Side-chain changes in a minibinder against a Pseudomonadota toxin

The target is a toxin from Pseudomonadota, or possibly one domain of it: MRAVFVELVAFRKHRSDYLSDDEYRFLQEELLAEPGAGDVIRGTGGLRKLRFADKRRNKGKRGGLRVIYYYWVGGFQFWMFTLYDKDEMSDLTNDERKELARMLEVEIAQRSAR

Starting binder: VKLEASKDKKGLTMVISIEDEDLGPENIDIFASTKEEMKEDGKEIFESLIRVVKKVNPKKVKEFKKGYKEFLEAVDKL

Backbone model:
């Protein structure tokens, strides 16, 4: 297996609130098997939203997690932007999508610049 | 920069943890089958980090170059 998972600030801060290390490994394995599993978020330049359920914990308790990520095909990298519980936060607003798009543009410029 | 290297039946794993006030806390998981692959992927990651550090706080470039050296040493021990 060859992959890089970059946990950006928001994802790193919140991951352990929602996912154990083992659950995160399972999420990583699902993304490796199908990098395009998440729905493309329109207007963001390619960010995806994945609905991820933790079936090992109280099935049905959460209703589902939303994981925001970018799959950078040039380097087989997954940039993990943030995650949230559907019950704690509604779907992304237009303003939130614009902010995520700006963050992606910054990350692309910084990580691929020569 | 903190490094955690391990090996299991699926391959090599490197966890790079960055607790930098300018970059913020970031975590990077590198999975590779060989030390060569891990070194290639880690080199790209550290080059990217150093490019950012040069722009934001050039004084820390030496710290991140030291981190890269430590990364290579950790991979060699796998």

Nothing here rests on measurement; all structures and effects are predicted.

1. Is the E26K+F31I+E37W variant a poorer binder than the starting design? Prediction: yes, poorer. On binder strand 3, K26 replaces a repulsion from target E107 with a salt bridge, and in helix 1, W37 adds packing against target M1. But I31 loses the ring's contacts with target M1, R25 and Q28, which may outweigh both additions. The start remains the running best.

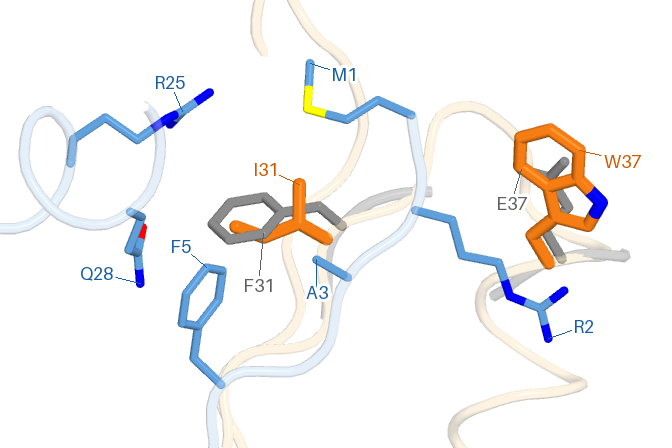
F31I+E37W near target M1, R2, F5, R25 and Q28, with old side chains gray, new ones orange and target residues blue. Only one of the repeated predictions is pictured each time, with dashes for its possible hydrogen bonds; only those that persist from model to model count as bonds in the text.

2. Does N27W+I30L+E40Q reduce the binder's hold on the target? Prediction: yes, greatly, with no reliable bound arrangement. Originally, binder N27 hydrogen-bonds to target E7, I30 rests against target V4, and helix 1's E40 pairs with target R2. Added bulk or lost charge could be responsible.

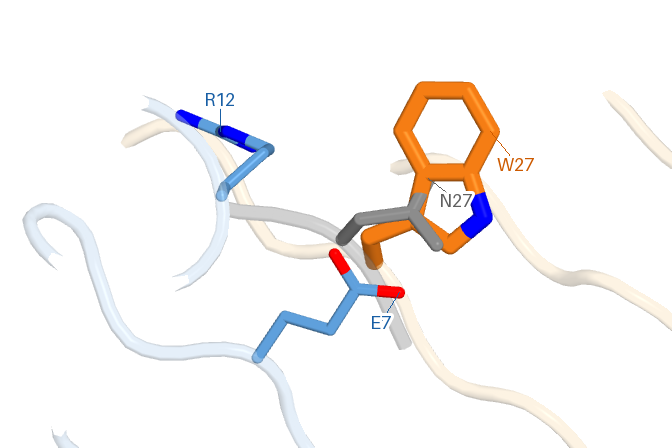
N27W beside target E7 and R12.

3. With D8A+E37D+S48N, is binding tightened or loosened? Prediction: much loosened, and the binder's placement becomes uncertain. A shorter side chain at binder position 37 might lose its packing against target R2. Strand 1's D8 and helix 1's S48 have little contact to lose, so the size of the drop is unexplained.

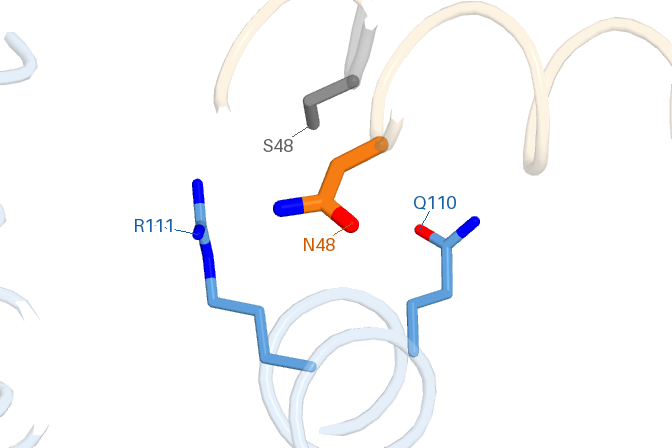
S48N beside target Q110 and R111.

4. Is A32F+S33Y an upgrade for binding? Prediction: no, a steep downgrade, without a dependable complex. At the end of strand 3, binder A32 and S33 hydrogen-bond to the backbone of target M1. Two aromatic rings may crowd that spot.

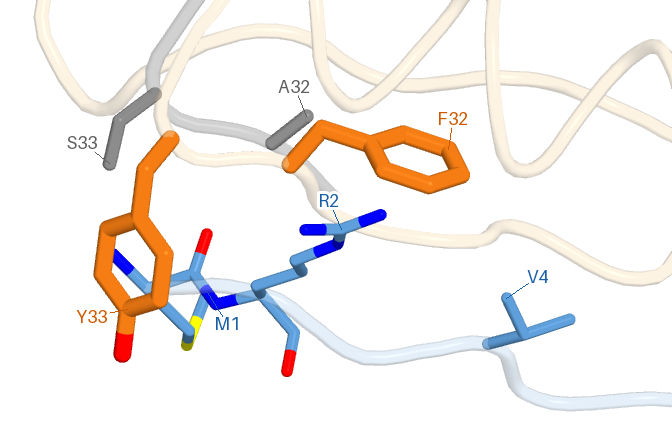
A32F+S33Y overlaid on the earlier pose, with target M1, R2 and V4.

5. Say we put N27Y+F31Y+V52N into the binder: gain, loss or no real change in binding? Prediction: loss. Binder Y27 gives up a side-chain hydrogen bond to target E7, while Y31 gains one to target Q28 but leaves target M1. In helix 1, N52 still meets target Q110. Either lost contact may matter.

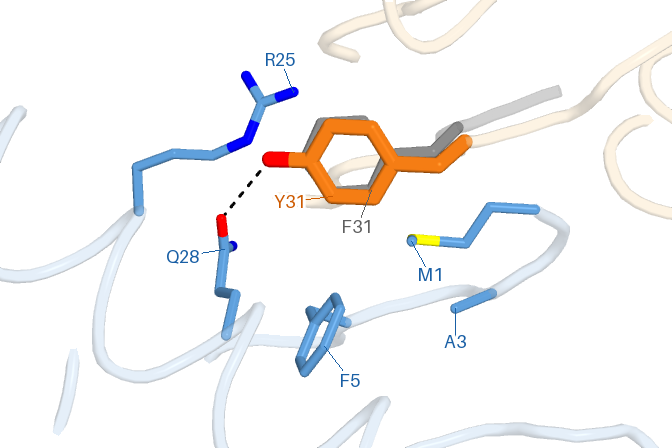
F31Y among target M1, F5, R25 and Q28.

6. Is I30W+F31H+R51M a poorer binder than the running best? Prediction: yes, far poorer, with no settled fit. M51 removes a helix 1 charge near target R114, which should ease repulsion. But tryptophan may be too large against target V4, and histidine too polar against target F5.

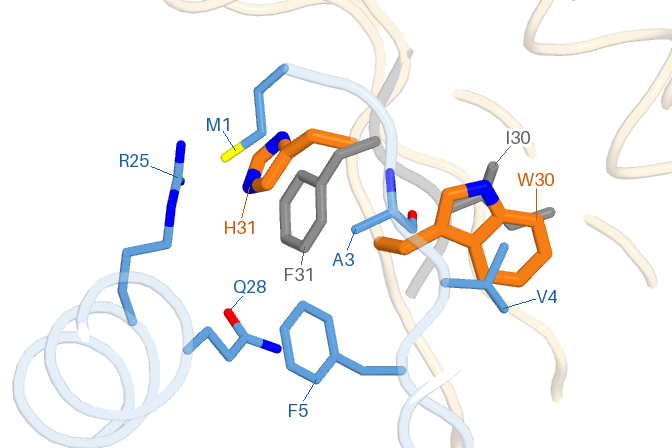
I30W+F31H overlaid on the earlier pose, with target V4, F5, R25 and Q28.

7. Does N27T+E37Q weaken the hold on the target? Prediction: yes, the hold is reduced. Binder Q37 still lies against target R2. T27 keeps its backbone pairing with target E7 but loses the side-chain hydrogen bond there and the packing against target R12, making it the likelier cause.

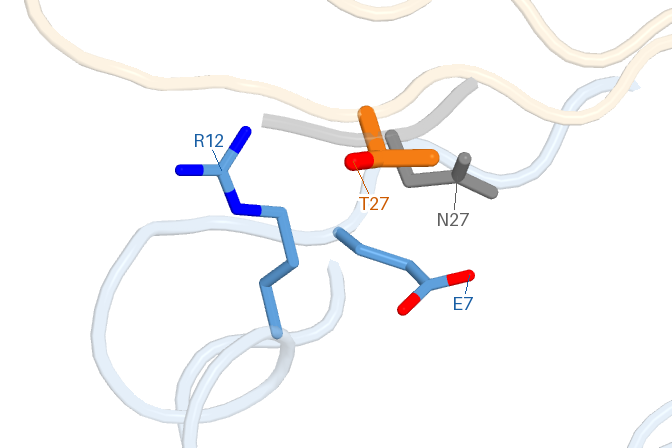
N27T beside target E7 and R12.

8. With N27D+V52Q, does binding tighten or loosen? Prediction: it loosens sharply, leaving no trustworthy complex to inspect. Binder D27 brings a negative charge near both target E7 and R12, and Q52 replaces a hydrophobic contact with target Q110. Their effects cannot be separated here.

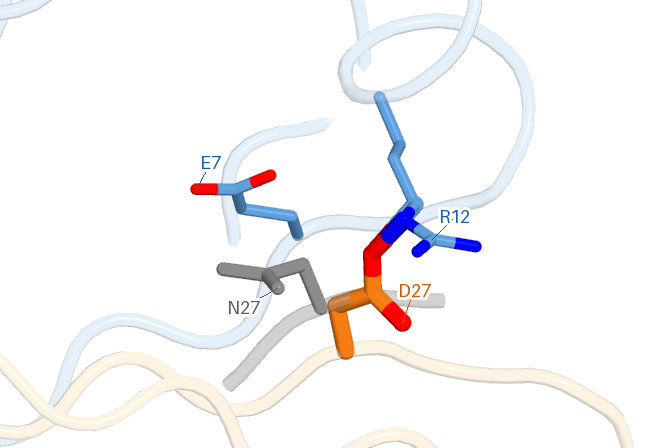
N27D beside target E7 and R12.

9. Is I30Y+E40L an upgrade over the running best? Prediction: no, a large downgrade, with the docking unresolved. Binder L40 cannot form the salt bridge to target R2, and Y30 may crowd target V4. Variant 2 alters both positions too, so neither is isolated.

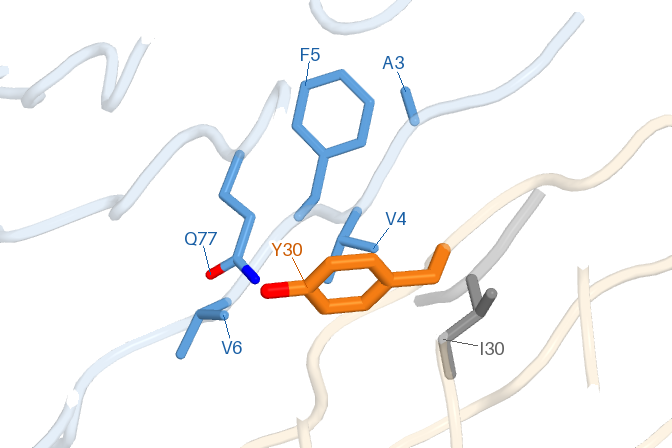
I30Y overlaid on the earlier pose, with target V4, V6 and Q77.

10. Suppose we introduce F31I+R51K+V52A: gain, loss or no real change? Prediction: a loss in binding. Binder K51 gains contacts with target A113 and R114, but A52 lets go of target Q110. I31 again packs only against target F5, suggesting that it cannot replace the broad ring.

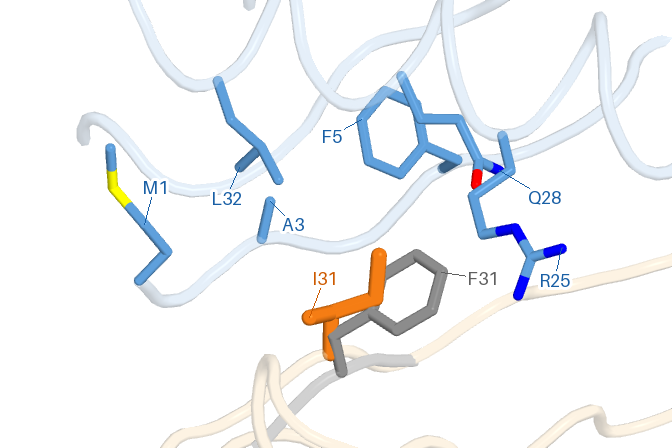
F31I among target M1, F5, R25, Q28 and L32.

11. Is the G24F+I28V+F31S variant a poorer binder? Prediction: yes, much poorer, with no clear placement. The changes shrink binder side chains that cover target V6 and F5, and put a ring in the loop near target V9. Lost hydrophobic packing is a plausible cause.

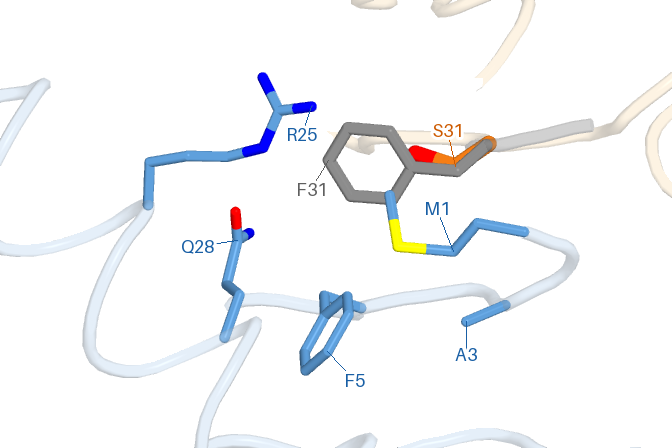
F31S overlaid on the earlier pose, with target M1, F5, R25 and Q28.

12. Does D8A+E47N+S48E reduce the binder's hold? Prediction: yes, severely, and no reliable complex emerges. Binder D8 has no steady partner, while helix 1's E47 and S48 only graze target R114 and R111. These contacts do not explain the result.

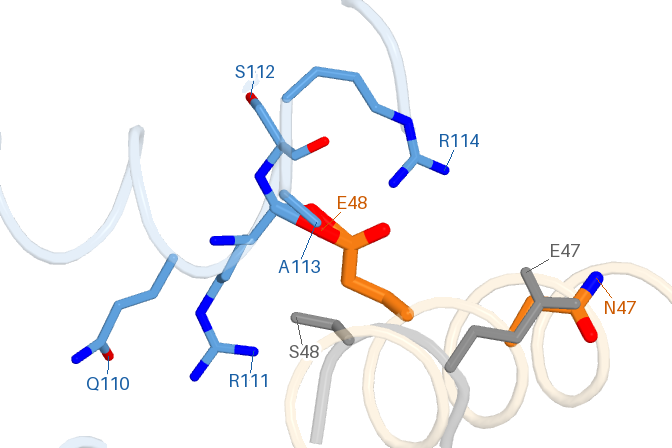
E47N+S48E near target Q110, R111 and R114.

13. With E26Q+D41S+V52Q, is binding tightened or loosened? Prediction: greatly loosened, with the binder's position in doubt. In helix 1, binder D41 pairs with target R2 and packs against target V4. Serine lacks its charge and reach, though the other changes, including the repeated V52Q, may contribute.

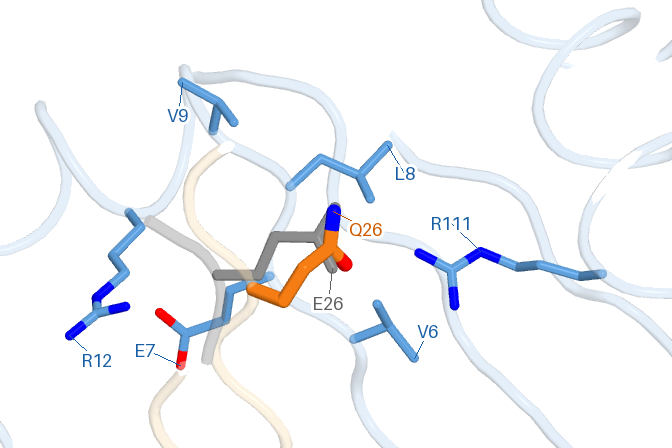
E26Q overlaid on the earlier pose, with target V6, V9, R12 and R111.

14. Is I28F+A32M an upgrade for binding? Prediction: no, a major downgrade, without a convincing fit. Binder I28 rests against target V6, and A32 pairs with the backbone of target M1. Larger side chains may push strand 3 away. The start is still the running best.

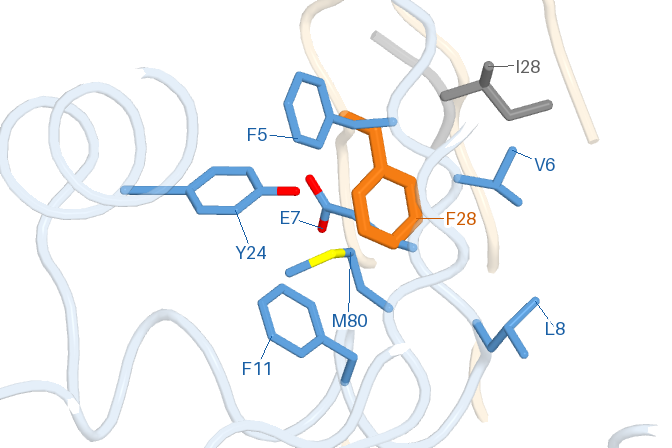
I28F overlaid on the earlier pose, with target V6, L8 and F11.

15. Say we make E26Q+D29W+V52R: gain, loss or no real change in binding? Prediction: gain. The strand 3 changes remove negative charges near target E107 and E7. Binder W29 keeps the backbone pairing with target F5, trades a hydrogen bond to target Q28 for one to E7, and packs against target E7 and Y24. Binder R52 adds a hydrogen bond to target Q110, despite nearby target R111. Less repulsion and more packing probably help, and this becomes the running best.

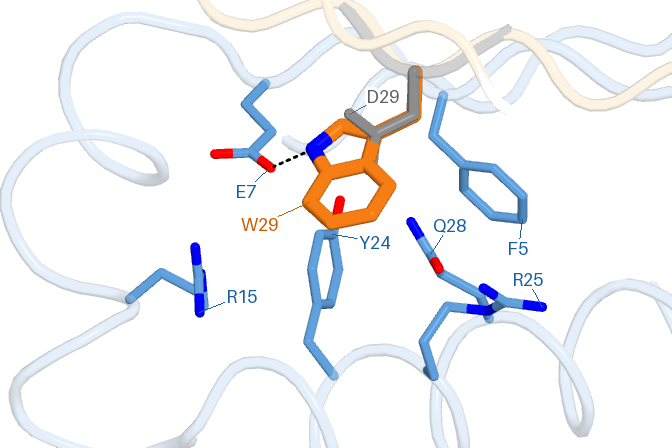
D29W among target F5, E7, Y24 and Q28.

16. Is I18Y+N27Q a poorer binder than this running best? Prediction: yes, far poorer, so it is dropped. Binder Q27 still hydrogen-bonds to target R12, but strand 2's Y18 loses its backbone bond to that arginine, and binder loop residues E19 and P25 lose contact with it too. The network around target R12 seems disrupted.

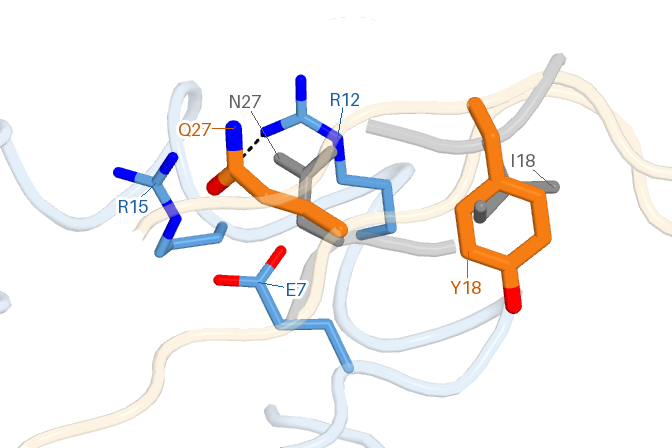
I18Y+N27Q near target E7, R12 and R15.

17. Does E19D+N27D+G67A reduce the hold on the target? Prediction: no, the hold becomes firmer. Binder D27 forms a salt bridge with target R12, perhaps offsetting both repulsion from target E7 and the bridge lost at position 19. A67, in helix 2, has no steady target contact. N27D also appears in variant 8, so the accompanying residues evidently matter. All three changes carry forward.

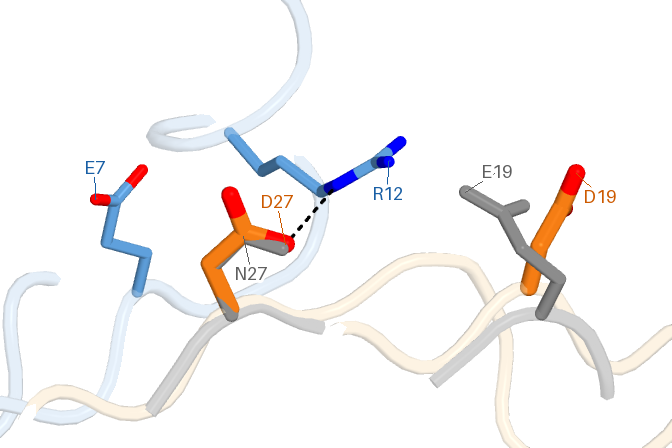
E19D+N27D near target E7 and R12.

18. With Q26M+W29Y+R52Q, is binding tightened or loosened? Prediction: loosened, by the look of it. Binder M26 gains packing against target V6, but Y29 loses target E7 and R25 while keeping target Y24. Q52 gives up the arginine's bonds to target E107 and Q110. These losses probably dominate, and the running best stands.

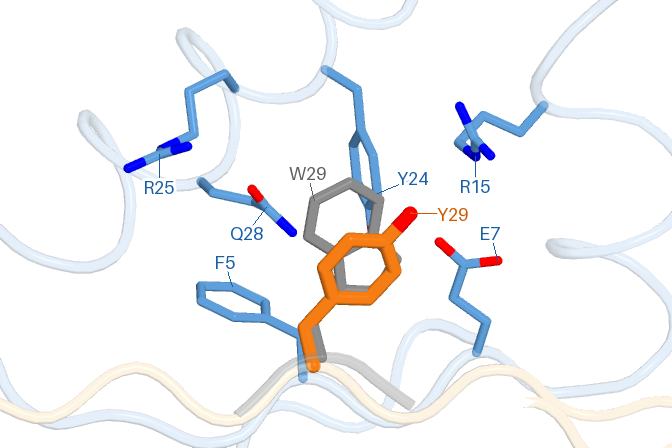
W29Y among target F5, E7, Y24 and R25.

19. Is L23V+E44I an upgrade over the running best? Prediction: yes, an upgrade, and both changes are kept. Binder loop residue 23 loses a faint contact with target V9, while helix 1's I44 only brushes target Q77 and R114, so direct contacts explain little. Binder I18 and D19 regain bonds to target R12, suggesting an indirect effect.

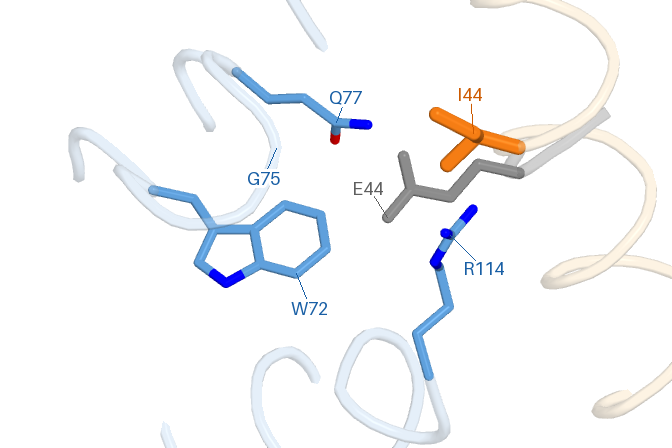
E44I near target W72, G75, Q77 and R114.

The best design overall is variant 19, predicted to bind far better than the start. It carries E19D+L23V+E26Q+N27D+D29W+E44I+V52R+G67A.

Final sequence: VKLEASKDKKGLTMVISIDDEDVGPQDIWIFASTKEEMKEDGKIIFESLIRRVKKVNPKKVKEFKKAYKEFLEAVDKL

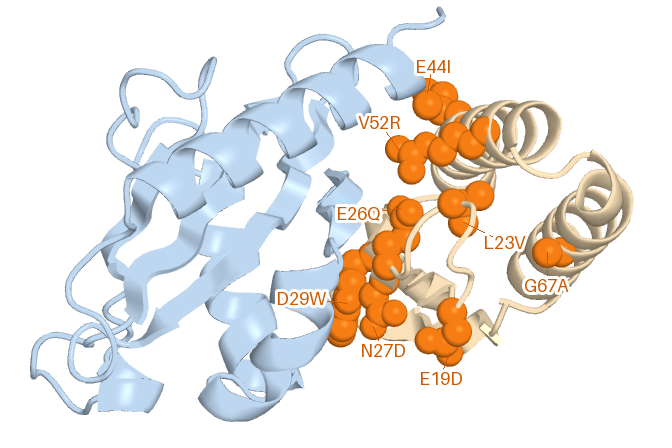
The final complex, with the target pale blue, the binder pale orange and side chains that differ from the start as orange spheres.

What, then, does this target want? The predictions favor a binder strand whose positions 27, 29, 31 and 32 pair with the backbone of target E7, F5, A3 and M1. Along it, they favor isoleucines at 28 and 30 against target V6 and V4, tryptophan at 29 against target E7 and Y24, and phenylalanine at 31 across target M1, F5, R25 and Q28.

Around that strand, they favor a neutral Q26 and complementary charges: binder D19 and D27 for target R12, E40 and D41 for target R2, K10 for target E29, and R52 for target E107.

They disfavor aromatic bulk at binder positions 27, 28, 30, 32 and 33, smaller side chains at 31, glutamine at 52, and loss of the acids facing target R2. Because every variant combines changes, each single-position preference remains an inference.